# Shaping a nanobody against a Planctomycetia carrier domain

The target is a carrier domain-containing protein from Planctomycetia, and the sequence used here may be a single domain of it. The binding site is largely helical, combining a nonpolar surface with acidic and basic side chains.

Target sequence: MNVLIEILNEILDDAGRETVSVLSPNLRLKEDLGMDSLEMAVLTVKLEAMTGVDVFANGVVRTIGEIQEQLSA

Starting nanobody (VHH): EVQLVESGGGVVQPGGSLRLSCAASGSISSITYTAWYRQAPGKQRELVALIRSNGQTISADSVKGRFTISRVNAKDTVYLQMNSLRPEDTALYYCYMYQYRRGIINEYWGQGTLVTVSS

Predicted starting complex, target first:
Amino acid sequence: MNVLIEILNEILDDAGRETVSVLSPNLRLKEDLGMDSLEMAVLTVKLEAMTGVDVFANGVVRTIGEIQEQLSA
Amino acid sequence: EVQLVESGGGVVQPGGSLRLSCAASGSISSITYTAWYRQAPGKQRELVALIRSNGQTISADSVKGRFTISRVNAKDTVYLQMNSLRPEDTALYYCYMYQYRRGIINEYWGQGTLVTVSS
């Protein structure tokens, strides 16, 4: 959980966007957080390095909740 | 300490091609991904392309179809092939490697190689 928000906020901050203080499961990576496909790739590779889980292994992930489900599985 | 060394920058005409190279001064194990960033004067540094440890590549929409990142698996040498260059591609290009190993994050940056696309 801490890992997800830390990586996400690093990506948002590097892109010059406002970081988030709370990870709502309903937040959408593209529509709400403005992430493009390259930024989502950075997110997934950093998460895989730290957790061992490739959250895009089963296809497209759209929301924070979908990521959280895979990290807890 | 390991250092990244970029090469291949230079001055080209619009429509031209360049191939950037990035080599580590030593061996780096467990690289999560290698990327190229660029920064034009007065602009924010932007991610251009990355290659994952599994070989998957992803490029920014602004360079998609024109730039290709690749890696020589036997060495930690990574290339950026830049085709159909435009004046807006003018920037200092940085090689970047991200390593996560045994709970420790290490980030490696090169000093940059200048690419100038002049009309």

Residues are numbered sequentially along each chain, without an antibody numbering scheme. All structures and binding outcomes described here are computed, and none is measured. Each variant makes one swap in the incumbent, the best design up to that point, and is compared with it.

## 1. Y33F

Binder Y33, in CDR1, lies against target V45 and K46, and the swap to phenylalanine removes only its hydroxyl. Predicted binding is essentially unchanged, so the starting design remains the incumbent. F33 touches the same residues, suggesting that the ring supplies the contact and the hydroxyl matters little in this setting.

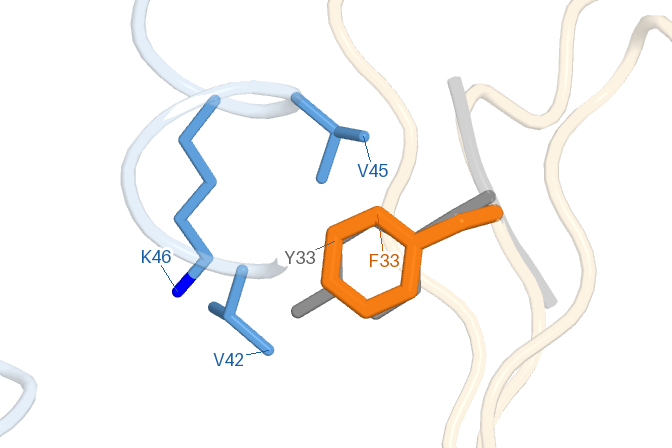
Y33F beside target V42, V45 and K46, with the old side chain in gray, the new one in orange and target residues in blue. The close-ups each come from a single predicted structure, whose polar contacts are dashed; the text follows the consensus of the predictions, so the two can differ.

## 2. I105T

Binder I105, in CDR3, rests on target M50. With the smaller, more polar threonine in its place, predicted affinity holds about level, and the swap is not kept. T105 only grazes M50, so this nonpolar contact probably contributes little.

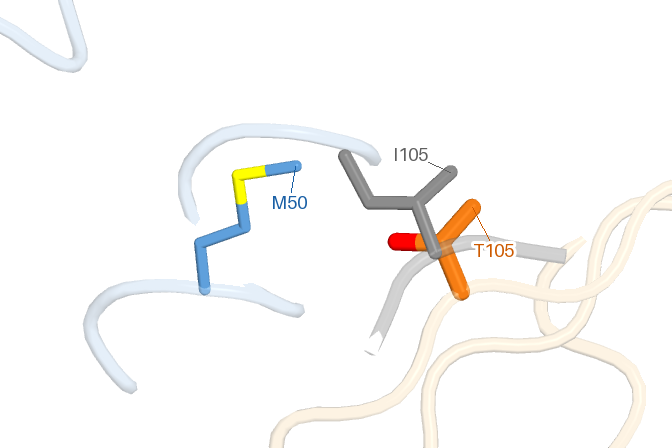
I105T shown with target M50.

## 3. L50F

In CDR2, binder L50 meets target L38, and phenylalanine puts a larger, flat ring there. The variant underperforms in silico and is set aside. The model cannot place it on the target with confidence, so no new contacts can be read. The rigid ring may fit poorly in the space that leucine occupies.

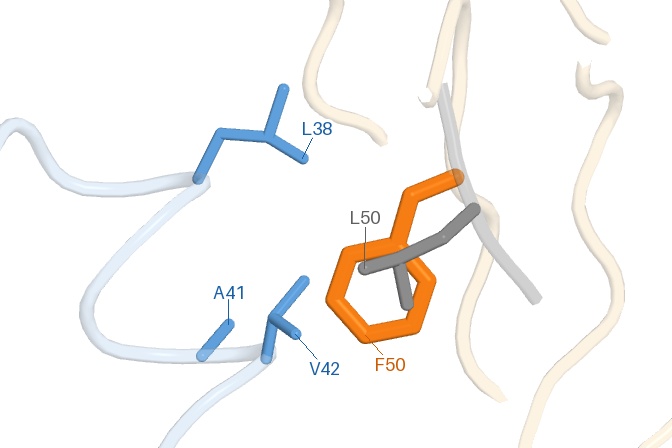
L50F near target L38, A41 and V42.

## 4. Y100I

Binder Y100, in CDR3, covers target A49 and M50. Exchanging it for isoleucine gives a predicted loss, and tyrosine stays. The binding geometry becomes uncertain. Although isoleucine is hydrophobic, its short, branched shape probably cannot cover this patch as a broad ring does.

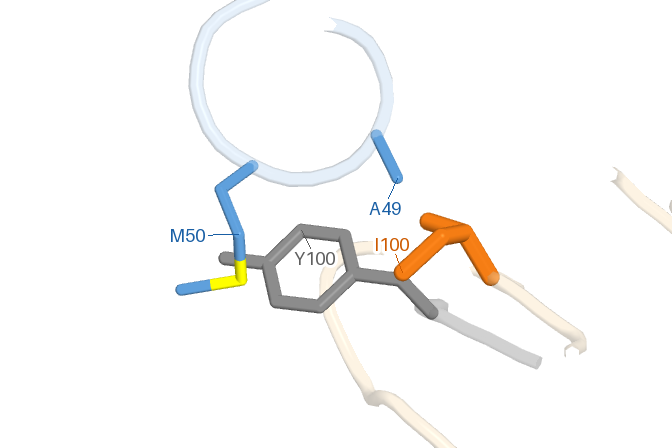
Y100I with target A49 and M50.

## 5. Y98W

Binder Y98, also in CDR3, leans on target K46, and tryptophan enlarges its aromatic surface. Predicted affinity rises, making this variant the incumbent. W98 retains K46 and extends to target A49 and M50, while binder R52 loses its salt bridge to target D54. The wider nonpolar contact, spanning the lysine's hydrocarbon stem and its neighbors on the helix, apparently outweighs that loss.

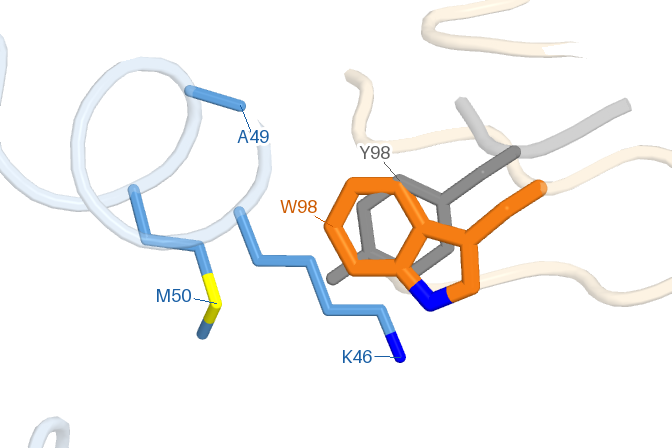
Y98W alongside target K46, A49 and M50.

## 6. R52W

Binder R52, in CDR2, contacts target V45 and forms a salt bridge with target E48. When the uncharged tryptophan replaces it, predicted binding is weaker, and the incumbent stands. W52 lies on target A41 and V45, the salt bridge is gone, and binder L50 shifts from target L38 to V42. Added nonpolar contact seems not to repay the lost charge pair and the rearrangement nearby.

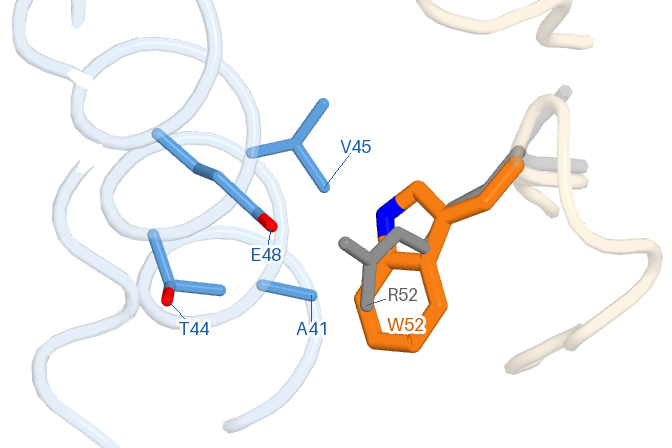
R52W among target A41, T44, V45 and E48.

## 7. W98D

Binder W98 spans target K46, A49 and M50. Aspartate, which is small and negatively charged, causes a large predicted loss and is discarded. No reliable bound arrangement emerges. An acid could in principle pair with K46, but giving up the indole's broad surface probably costs much more than such a pair could return.

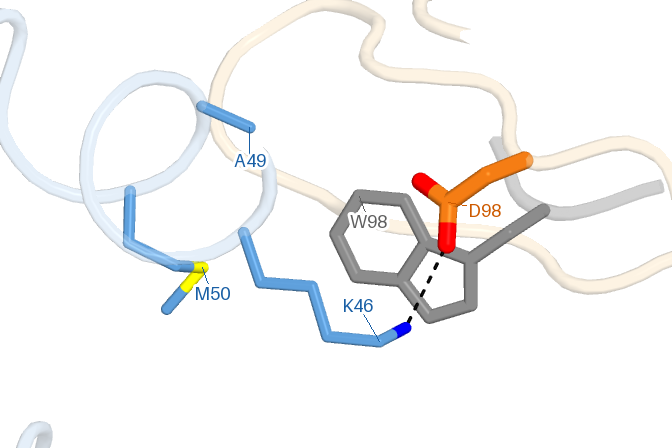
W98D with target K46, A49 and M50.

## 8. Y100H

This swap puts a smaller, more polar ring at binder position 100, where tyrosine lies over target A49 and M50. Predicted affinity falls, so Y100 is retained. H100 still touches both residues and adds a hydrogen bond to the backbone of A49. Taken with Y100I, this suggests that a large aromatic face matters more here than an extra polar bond, which must compete with water.

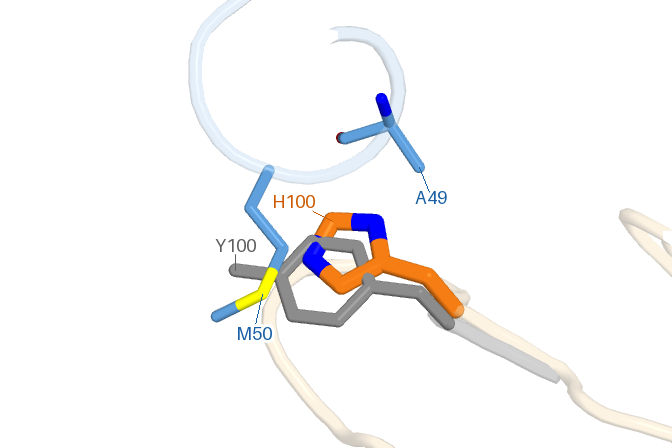
Y100H next to target A49 and M50.

## 9. E107R

Binder E107, in CDR3, sits close to target E10, which is also negative. Arginine reverses the binder's charge at this point. The swap is predicted to stabilize the complex and joins W98 in the incumbent.

R107 lies along target E10 and forms salt bridges with E10, D13 and D14, so a likely repulsion becomes an attraction. The interface also widens: binder Y33 reaches target V42, binder framework Q44 meets target R17, and binder framework R45 hydrogen-bonds to the backbone of target D14. Matching the acidic patch plausibly seats the whole nanobody more closely.

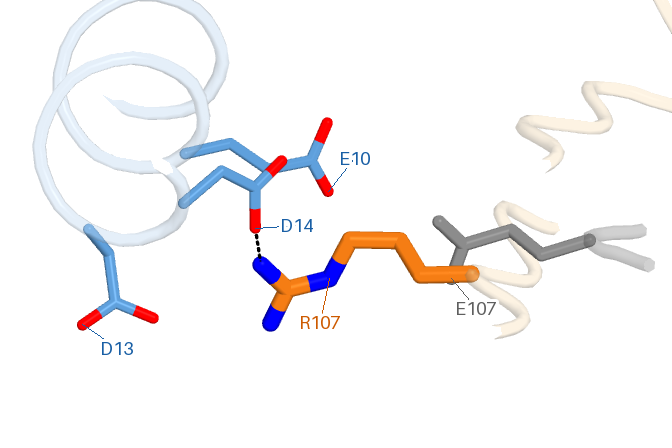
E107R facing target E10, D13 and D14.

## 10. Y33R

Binder Y33 now touches target V42 as well as V45 and K46. Substituting the long, positively charged arginine makes predicted binding much weaker, and the swap is dropped. The model finds no trustworthy placement for the variant. A charge would probably be poorly accommodated against the valines, and target K46 may repel it.

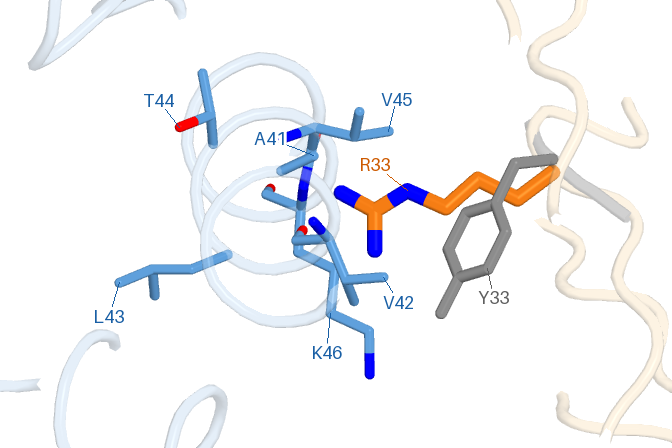
Y33R, laid onto the earlier design's pose, with target V42, V45, K46 and their neighbors.

## 11. Y33P

Proline replaces the same binder tyrosine, which rests on target V42, V45 and K46. Predicted affinity falls sharply, leaving the incumbent in place. How the variant would dock is unclear. Proline lacks the reach of an aromatic side chain, and its constrained backbone may also distort CDR1.

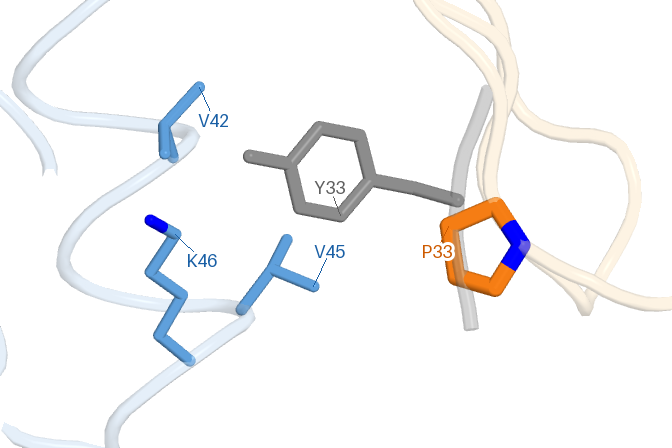
Y33P, laid onto the earlier design's pose, near target V42, V45 and K46.

## 12. Y33G

Glycine removes the side chain with which binder Y33 meets target V42, V45 and K46. This variant underperforms badly in silico and is not carried forward. It too lacks a dependable modelled complex. Since glycine brings neither charge nor bulk, the missing ring is the simplest explanation, though added backbone flexibility may contribute.

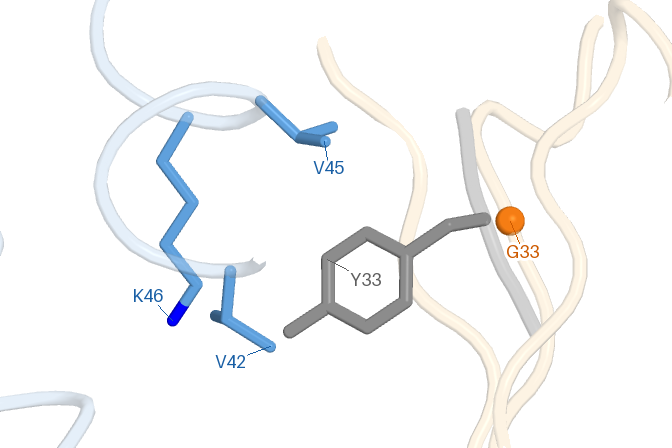
Y33G, laid onto the earlier design's pose, with target V42, V45 and K46.

## 13. W98S

In the current incumbent, binder W98 hydrogen-bonds to target E10 besides covering K46, A49 and M50. The swap to the small, polar serine is predicted to destabilize the complex severely, so W98 remains. The variant's position on the target is unresolved. Because a neutral residue fares poorly just as aspartate does, lost surface is a likelier common cause than charge.

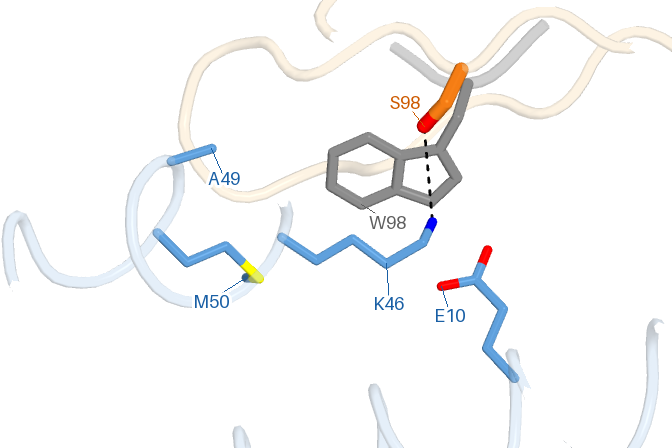
W98S amid target E10, K46, A49 and M50.

## 14. Y33K

Lysine offers a flexible hydrocarbon chain with a charged tip where binder Y33 contacts target V42, V45 and K46. The result is a large predicted loss, and the incumbent is unchanged. No convincing docked structure is obtained. As with arginine, length seems no substitute for a ring, particularly when it brings positive charge toward target K46.

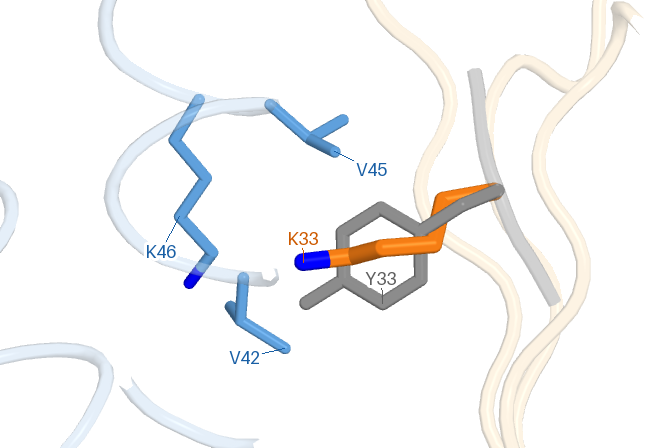
Y33K, laid onto the earlier design's pose, beside target V42, V45 and K46.

## 15. W98I

Isoleucine keeps binder position 98 hydrophobic, in place of the indole that bonds to target E10 and lies across K46, A49 and M50. Predicted binding is far weaker, and tryptophan is kept. The modelled orientation is again unreliable. Hydrophobicity alone appears insufficient, since isoleucine has neither the indole's span nor its hydrogen-bond donor.

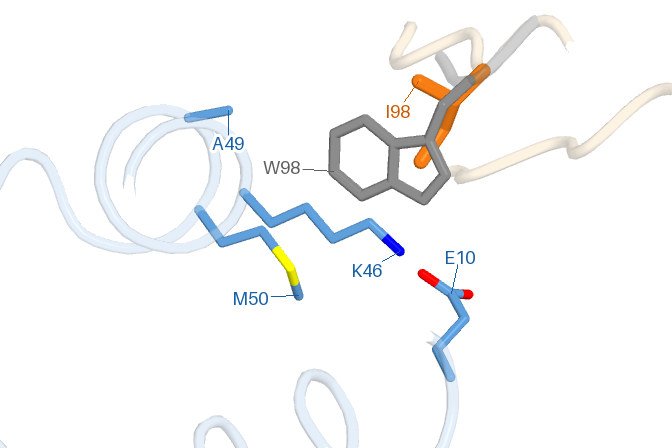
W98I with target E10, K46, A49 and M50.

## 16. L50A

Alanine trims binder L50, which contacts target L38, to a methyl side chain. Predicted affinity falls, and the swap is rejected. A50 makes only marginal contact with L38. As the larger phenylalanine also underperforms in silico, this position seems to favor the intermediate size and shape of leucine.

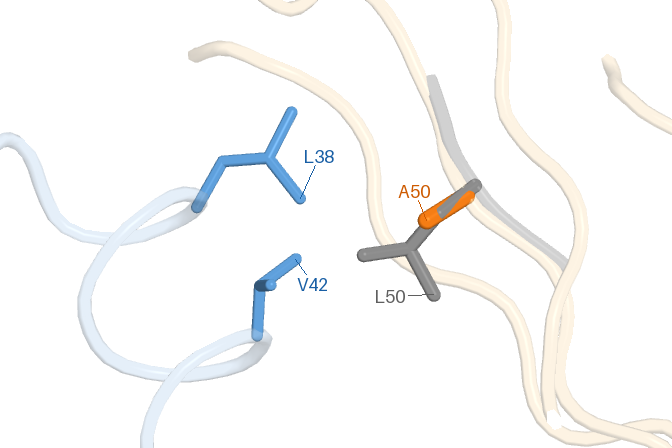
L50A near target L38 and V42.

## 17. Y33F

The hydroxyl of binder Y33 is removed again, this time with W98 and R107 present and the ring touching target V42, V45 and K46. The variant outperforms the incumbent in silico and takes its place.

F33 keeps the same partners, so the contacts alone do not explain the gain. One possibility is that, with the ring now against V42, the hydroxyl lies in less polar surroundings and is better omitted. The same swap is neutral in the starting design, which shows that its predicted value depends on the rest of the binder.

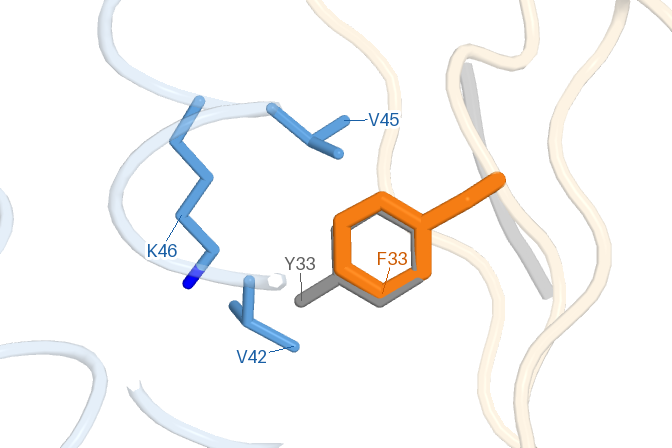
Y33F against target V42, V45 and K46.

## 18. R107Y

Binder R107 lies along target E10 and pairs its charge with E10, D13 and D14. Changing it to the neutral, aromatic tyrosine is predicted to destabilize the complex greatly, so arginine stays. Y107 holds no consistent contact with the target. Merely avoiding a negative charge is apparently not enough, and the salt bridges probably account for much of arginine's benefit.

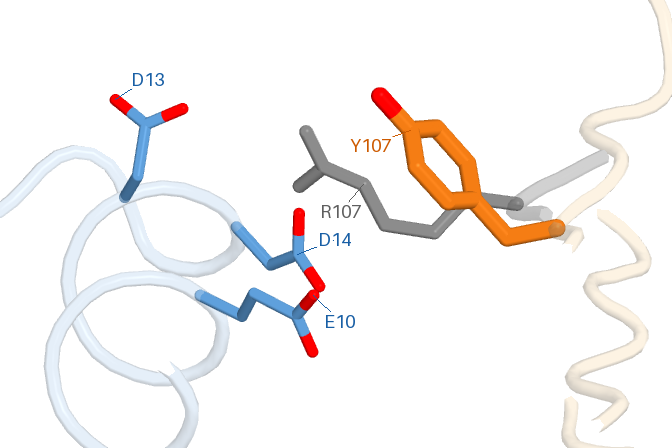
R107Y with target E10, D13 and D14.

## The final design and what the target favors

The best design overall is variant 17, which carries Y98W, E107R and Y33F. It far outperforms the starting nanobody in silico, and its interface is predicted with confidence.

Final sequence: EVQLVESGGGVVQPGGSLRLSCAASGSISSITFTAWYRQAPGKQRELVALIRSNGQTISADSVKGRFTISRVNAKDTVYLQMNSLRPEDTALYYCYMWQYRRGIINRYWGQGTLVTVSS

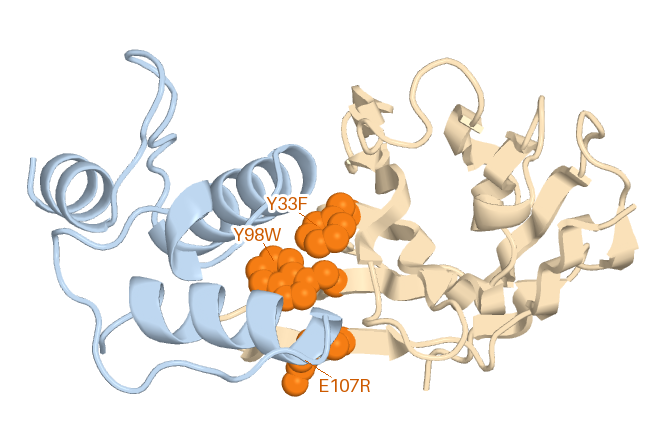
The final complex, with the target in pale blue, the binder in pale orange and side chains that differ from the start as orange spheres.

The predictions favor aromatic side chains along the target helix bearing V42, V45, K46, A49 and M50. Binder position 33 does best with phenylalanine in the final setting, position 98 with tryptophan, which also bonds to target E10, and position 100 with tyrosine. Target L38 is best met by a medium-sized aliphatic residue, leucine at binder position 50, with binder L47 and I58 alongside. Binder position 105 appears more forgiving, as it tolerates threonine.

Around this nonpolar surface, the predictions favor positive charge opposite the target's acids: binder R107 against target E10, D13 and D14, and binder R52 against target E48. Binder R45, Y96 and W109 also gather at target D14, although no swap tests their contribution.

The changes predicted to weaken binding, and so to avoid, are losing the ring at binder position 33 or 98, shrinking the side chain at 100, making 50 much larger or smaller, and trading either charge-paired arginine for an aromatic residue. An acid facing the target's acidic patch is likewise disfavored.